Replacements in a nanobody against a helix-turn-helix protein

The target, a DNA-binding helix-turn-helix protein from the Terrabacteria group (possibly one domain of it): MDYRTYKMKTFAEKPEVRAEYEQLGPQYEAICAAIESRKAAGLTQKQLAEKMGTAQANISRFENGNSNPSLEFLQKMAACMGKTLHVSFE

The starting nanobody: QVQLQESGGGLVQAGGSLRLSCAVSGSTSSIVDTGWYRQAPGKQREFVASISSSGRTFYRDSVKGRFTISRDNAKNTVYLQMNSLKPEDTAVYYCNAMARSSSSPTLYYNYWGQGTQVTVSS

A model of the two together, with the target as the first chain:
């Protein structure tokens, strides 16, 4: 099940969760996808930061919603997890 | 631009050892990291180990102390020595190279080999 299909299923099952997601916007969506991808790859925040050549605090701030990352940061993060960043406007 | 060829997979009893090899060719000067991921049926591809162009090594926690990654620059080959193998290590192992784009130096691409099967029987 892909991330988008999983998200739609959760929203259908829990309307209160959907309302909360709609208030948080694309930044939260990127954070959730990044956390899920990092854990699936089996990487700690420290390991990911080291692979990216950045401080662990930068990963922690991003995952906690305390920074607004550049596209460059997200692209490198995806690559360091063996993934590809895709962006679409709908 | 980067080609990766794995070898060394096979069937082994639990507690046994295997050494995987990944021959790297093509535009190798752009590579910043080379390593291994694995994927078991029905699971997502997961990181195993990698070695950076500067020689730093990284391991997933579950393989630390059992697996060792190394590089032979003269042969452009990266090795994964896998000791004390467990049935849980059964997967297709993919060699991976992360390389900086020549046309857009802020971008990174992943290149993948075809995969080699490792099966650990109990």
């Amino acid at each position: 099940m892909d991330y988008r299909t999983y998200k739609m299923k959760t929203f259908a099952e829990k309307p209160e969760v959907r309302a909360e997601y709609e208030q948080l916007g694309p930044q939260y969506e990127a954070i959730c996808a990044a956390i899920e991808s990092r854990k699936a790859a089996g990487l700690t925040q420290k390991q990911l930061a080291e692979k990216m050549g950045t401080a662990q605090a930068n990963i922690s701030r991003f995952e906690n919603g305390n920074s607004n990352p550049s596209l460059e940061f997200l692209q490198k993060m995806a690559a360091c997890m063996g993934k590809t960043l895709h962006v679409s406007f709908e | 631009q980067v080609q990766l060829q794995e070898s060394g997979g096979g069937l082994v009893q639990a507690g046994g050892s295997l050494r995987l090899s990944c021959a790297v060719s093509g535009s190798t000067s752009s590579i910043v990291d080379t390593g291994w991921y694995r994927q078991a049926p029905g699971k997502q591809r997961e990181f195993v180990a990698s070695i950076s162009s500067s020689g730093r090594t990284f391991y997933r926690d579950s393989v630390k102390g059992r697996f060792t990654i190394s590089r032979d620059n003269a042969k452009n080959t990266v090795y994964l020595q896998m000791n004390s193998l467990k049935p849980e290590d059964t997967a297709v192992y993919y060699c991976n190279a992360m390389a900086r784009s020549s046309s857009s130096p802020t971008l990174y691409y992943n290149y993948w080999g075809q995969g080699t099967q490792v099966t650990v029987s109990s």

The site spans two mostly helical stretches of the target, Ala40 to Lys51 and Glu72 to Lys83. The nanobody meets it with framework residues and all three CDR loops. Numbering is sequential along each chain, not by an antibody scheme. Every structure here, and every verdict on binding, comes from computation rather than measurement. Each variant is built on, and compared with, the best design so far.

1. S50Y and Y59F change CDR2, where Ser50 hydrogen-bonds to target Lys51 and the Tyr59 backbone to target Gln47. Predicted affinity decreases. Phe59 keeps the backbone bond, but Tyr50 only rests against the lysine and binder Phe58 loses contact with it, suggesting crowding.

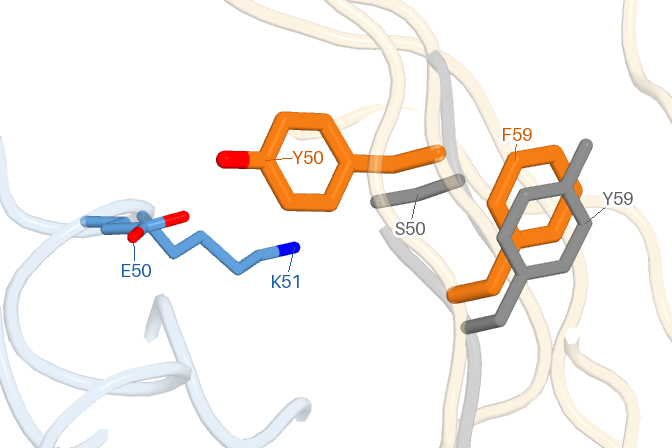
S50Y and Y59F near target Glu50 and Lys51, with old side chains gray, new ones orange and target residues blue. Throughout, dashed lines are the polar contacts of just the one model drawn; some don't hold up in repeat predictions, and the text doesn't count them.

2. Y108P and N110D alter CDR3. Tyr108 touches target Lys76 and bonds through its backbone to Gln75; Asn110 bonds to the target's Ala79 backbone and touches Gly82. Predicted affinity falls sharply, with no reliable pose. Proline lacks a backbone NH and aspartate an amide donor, so either could break a hydrogen bond.

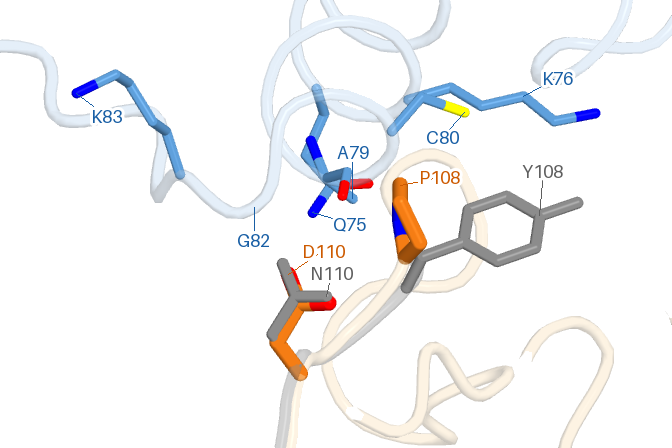
Y108P and N110D laid onto the earlier pose, near target Gln75, Lys76 and Ala79.

3. Y59R and M98S replace the tyrosine whose backbone holds target Gln47 and the CDR3 methionine lying on target Ala79 and Cys80. The pair is expected to reduce affinity greatly. No dependable complex emerges; serine may be too small to cover that nonpolar patch.

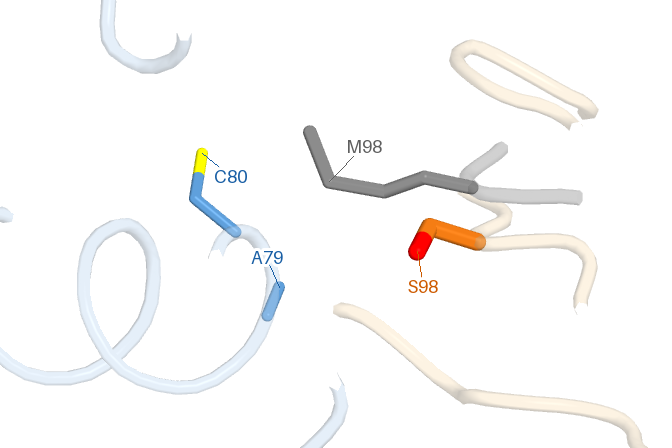
M98S beside target Ala79 and Cys80.

4. D33T and F58Y involve CDR1's Asp33, salt-bridged to target Lys51, and CDR2's Phe58, packed against target Glu50 and Lys51. Predicted affinity drops steeply. The pose is too uncertain to tell whether the lost charge or the added hydroxyl matters more.

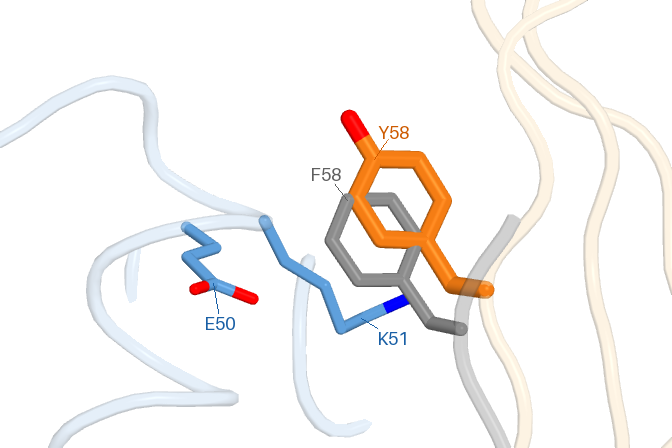
F58Y beside target Glu50 and Lys51.

5. R56H and F58L replace CDR2's Arg56, salt-bridged to target Glu50, and the same phenylalanine. Predicted affinity increases, making this the best design so far. His56 has no stable contact and binder Ser50 loses its hydrogen bond, but Leu58 reaches target Gln47 as well as Glu50 and Lys51. A branched side chain may fit this helix face better than a ring.

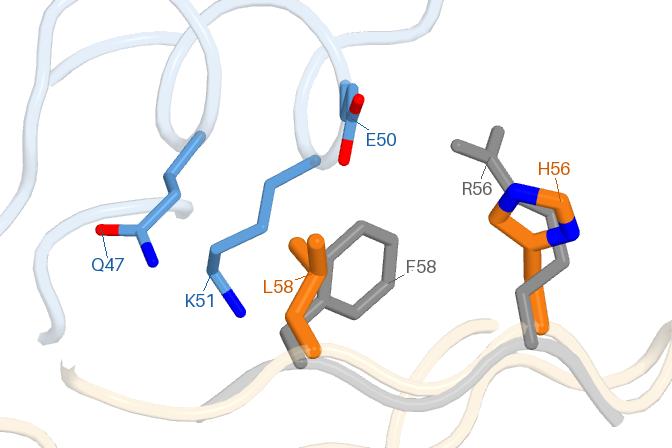
R56H and F58L with target Gln47, Glu50 and Lys51.

6. L58F and L107G swap out that leucine and CDR3's Leu107, which leans on target Gln75. The combination is expected to reduce affinity. Phe58 misses target Gln47 and Gly107 only grazes Gln75. Those losses apparently outweigh added contacts from binder Phe47, Ser50 and Thr106.

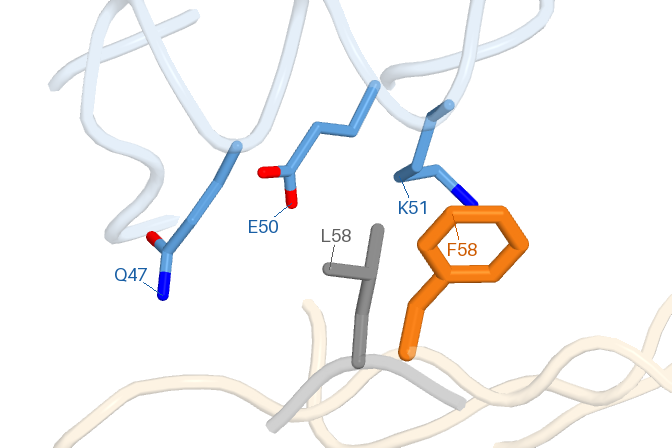
L58F with target Gln47, Glu50 and Lys51.

7. L58F, at the Gln47 contact, now accompanies T106Y, where CDR3's threonine touches target Glu72. Predicted affinity decreases. Tyr106 still touches Glu72, so suspicion falls on Phe58, which again misses target Gln47.

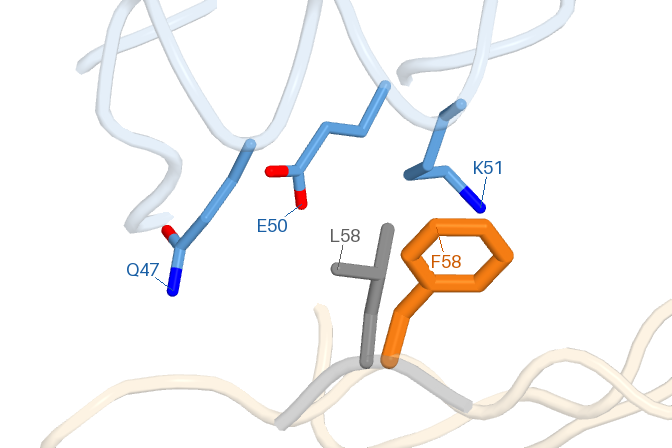
L58F against target Gln47, Glu50 and Lys51.

8. L58F is paired with Y108F, removing the hydroxyl from the tyrosine beside target Gln75 and Lys76. Modelled affinity goes down. Phe108 preserves both contacts, again pointing to the lost packing on target Gln47.

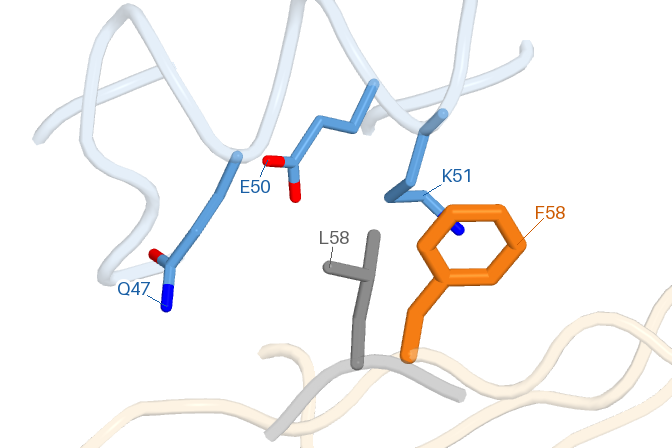
Target Gln47, Glu50 and Lys51 around L58F.

9. L58F and L107I replace the leucines on target Gln47 and Gln75. This is expected to reduce affinity. Phe58 loses the former and Ile107 scarcely reaches the latter. These repeated declines with His56 present suggest that Leu58 drove the gain in variant 5, though it is never changed alone.

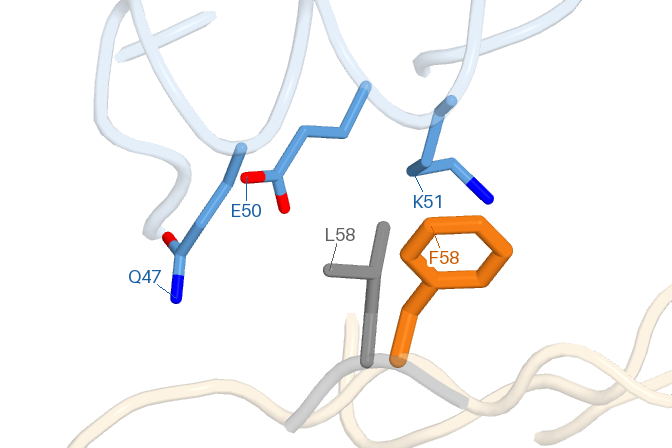
L58F facing target Gln47, Glu50 and Lys51.

10. D33S and L107M change the aspartate paired with target Lys51 and the leucine on target Gln75. Predicted affinity is essentially unchanged, so neither is kept. Met107 maintains the packing while Ser33 makes no lasting contact. The salt bridge seems dispensable here, unless methionine compensates.

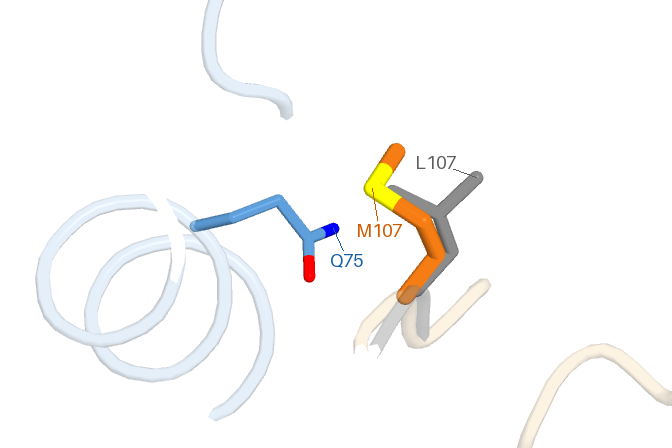
L107M beside target Gln75.

11. Y59N and T106Y alter the residues meeting target Gln47 and Glu72. Predicted affinity holds steady, and neither is adopted. Both contacts survive, and binder Phe47 adds packing on target Lys51. Position 59 bonds through its backbone, which probably explains its tolerance of asparagine.

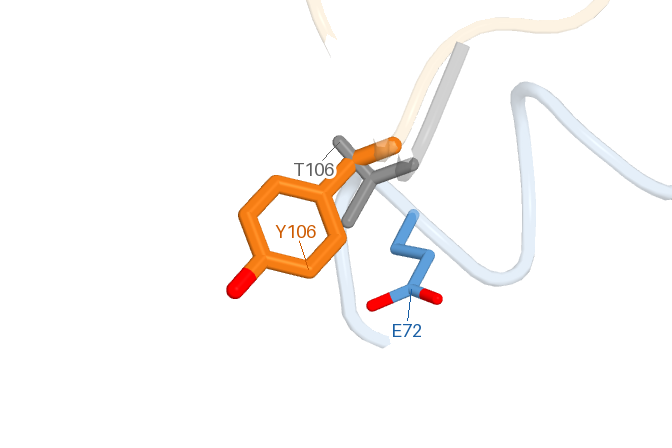
T106Y beside target Glu72.

12. D33W and S50Q enlarge two neighbors of target Lys51, its salt-bridge partner and a serine that now just brushes it. A large loss of affinity is predicted, without a trustworthy pose. The extra bulk may not fit around the lysine.

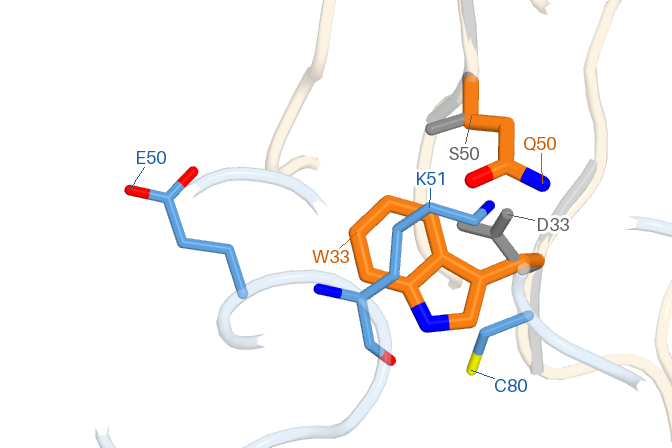
D33W and S50Q laid onto the earlier pose, near target Glu50, Lys51 and Cys80.

13. L107H and Y108D put polar side chains where leucine and tyrosine cover target Gln75 and Lys76. Predicted affinity decreases. His107 has no persistent contact, Asp108 loses the backbone bond, and binder Thr106 leaves target Glu72. The loop seems to loosen, and binder Arg100 sits near the like-charged target Lys76.

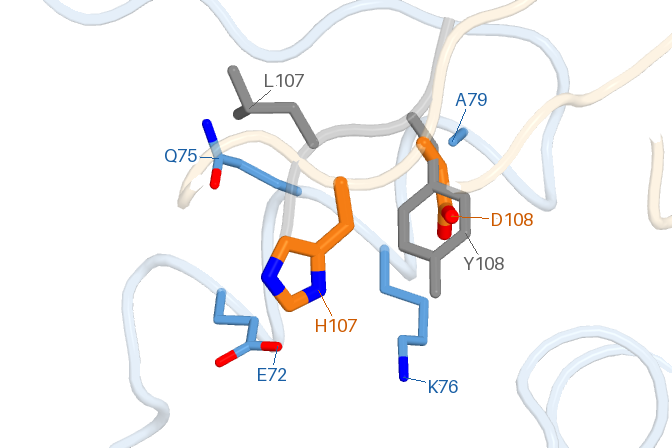
L107H and Y108D with target Glu72, Gln75, Lys76 and Ala79.

14. L58Y and M98I replace the leucine spanning target Gln47, Glu50 and Lys51 and the methionine on target Ala79 and Cys80. They are expected to reduce affinity substantially. Tyr58 bonds to the target's Glu50 backbone but misses Gln47, and the shorter Ile98 misses Cys80. New hydrogen bonds, including ones from binder Ser50 and Asn110, apparently cannot repay the lost packing.

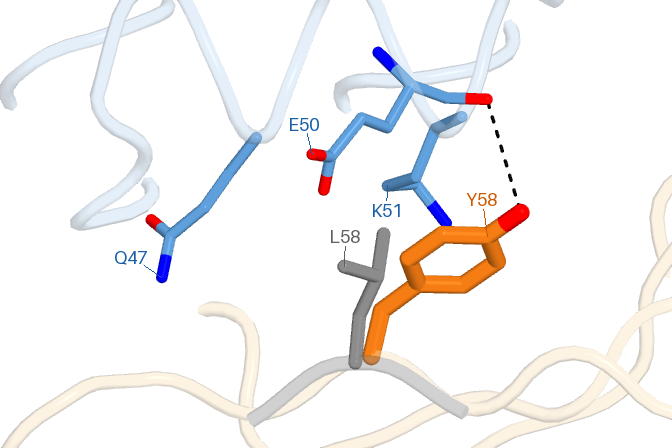
L58Y with target Gln47, Glu50 and Lys51.

15. T106R and N110Y change the threonine on target Glu72 and the asparagine bonded to the target's Ala79 backbone. Predicted affinity plunges, and no convincing pose remains. Since position 106 has accepted a large residue before, Tyr110 is the likelier cause, though arginine's charge could contribute.

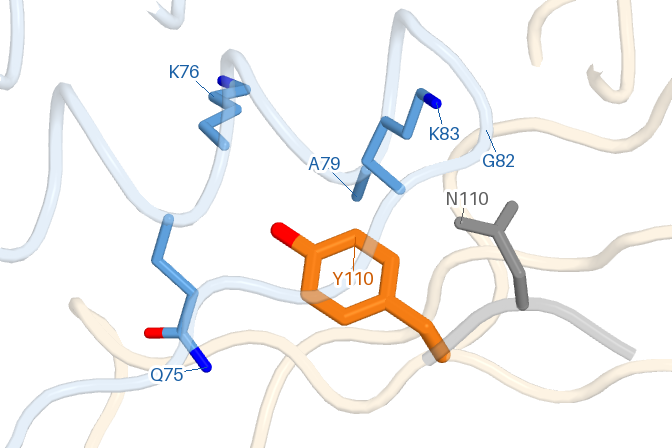
N110Y near target Ala79, Gly82 and Lys83.

16. D33E and Y108L lengthen the acid paired with target Lys51 and shrink the residue at target Gln75 and Lys76. The pair is expected to enhance affinity and becomes the best design so far. Glu33 keeps the salt bridge and also packs against the lysine, plausibly through its extra methylene. Leu108 retains the backbone bond but leaves Lys76, and binder Gln44 gains a hydrogen bond to target Lys83. Neither replacement can take sole credit.

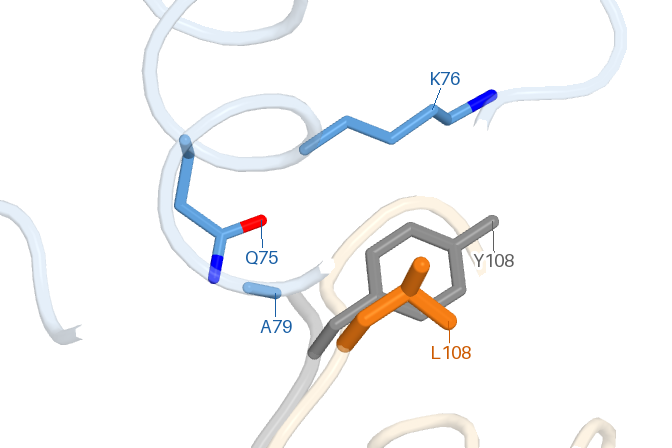
Y108L near target Gln75, Lys76 and Ala79.

17. S50E and L108M replace the serine skimming target Lys51 and the leucine whose backbone holds target Gln75. Predicted affinity decreases markedly. Glu50 of the binder forms a salt bridge with the lysine, Met108 keeps the backbone bond, and binder Asp61 bonds to target Gln47. However, binder Glu33 loses its packing, so the two acids may be competing for one lysine.

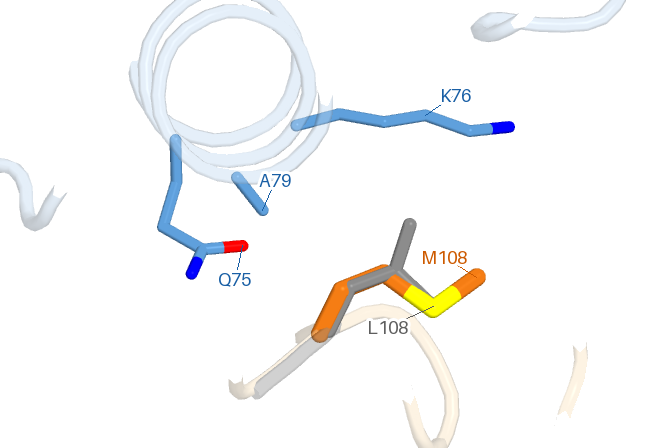
L108M near target Gln75, Lys76 and Ala79.

18. S50Y and L108I change the same neighbors of target Lys51 and Gln75. Affinity is predicted to decline. Tyr50 packs on the lysine, seemingly at the expense of binder Glu33. Ile108 touches target Lys76 and Ala79 but loses the backbone bond, which a new bond from binder Asp61 to target Gln47 apparently does not offset.

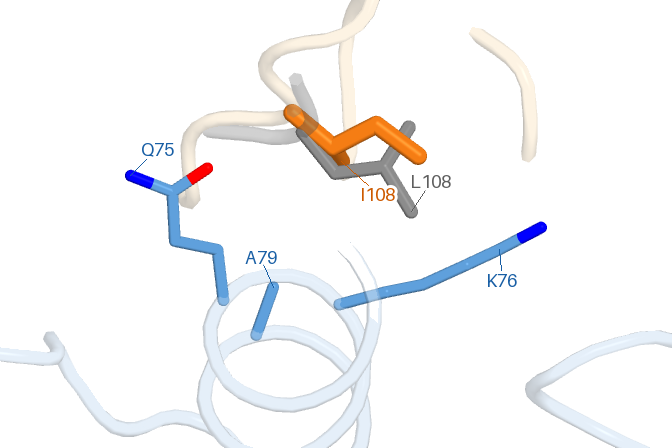
L108I near target Gln75, Lys76 and Ala79.

19. M98R and T106F replace the residues on target Ala79 and Cys80 and on target Glu72. Predicted affinity falls heavily, leaving no credible pose. Tyrosine was tolerated at 106, so a charge on the nonpolar patch is the more probable cause.

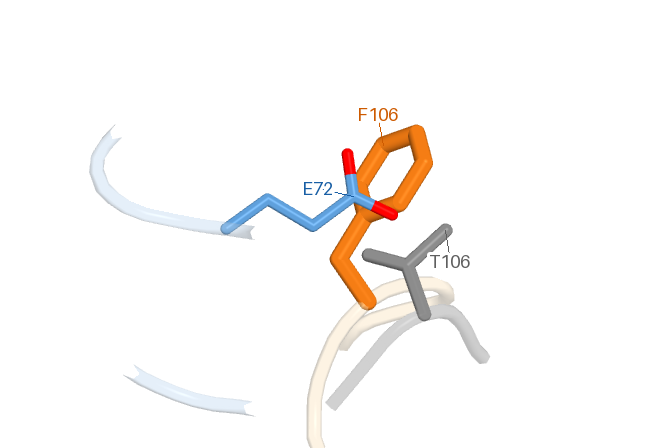
T106F laid onto the earlier pose beside target Glu72.

The best design overall is variant 16, carrying D33E, R56H, F58L and Y108L. Its predicted affinity exceeds that of the start, with moderate confidence in the modelled interface.

Its sequence: QVQLQESGGGLVQAGGSLRLSCAVSGSTSSIVETGWYRQAPGKQREFVASISSSGHTLYRDSVKGRFTISRDNAKNTVYLQMNSLKPEDTAVYYCNAMARSSSSPTLLYNYWGQGTQVTVSS

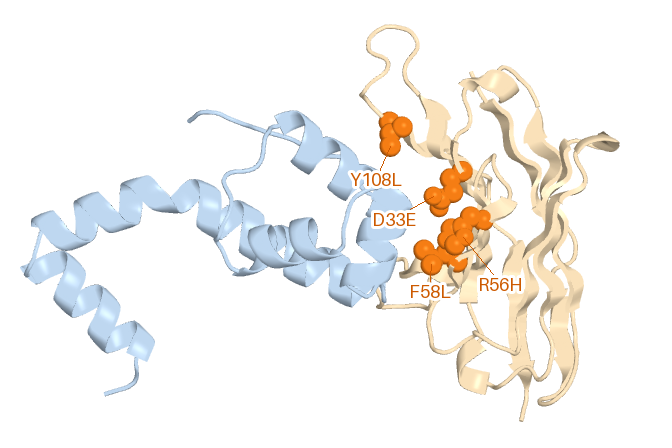
The final complex, with the target pale blue, the binder pale orange and side chains that differ from the start as orange spheres.

Because replacements always come in pairs, the target's preferences are inferences. Around target Gln47 and Lys51, the predictions favor leucine over an aromatic ring at binder position 58, glutamate at 33 and a small residue at 50. The salt bridge from 56 to target Glu50 appears expendable.

On the other stretch, they favor Met98 over target Ala79 and Cys80, Asn110 bonded to the target backbone, leucine or methionine at 107, and a residue at 108, such as leucine, that preserves the backbone bond to target Gln75. Positions 59 and 106 allow some variation. Binder Tyr37, Gln44, Glu46, Phe47, Arg60 and Trp112 supply framework contacts around target Ala41 and Gly82, but are never varied.

The predictions argue against crowding target Lys51, shortening or charging binder position 98, replacing Asn110, and putting proline or aspartate at 108. Extra polar contacts that cost existing packing generally fare poorly.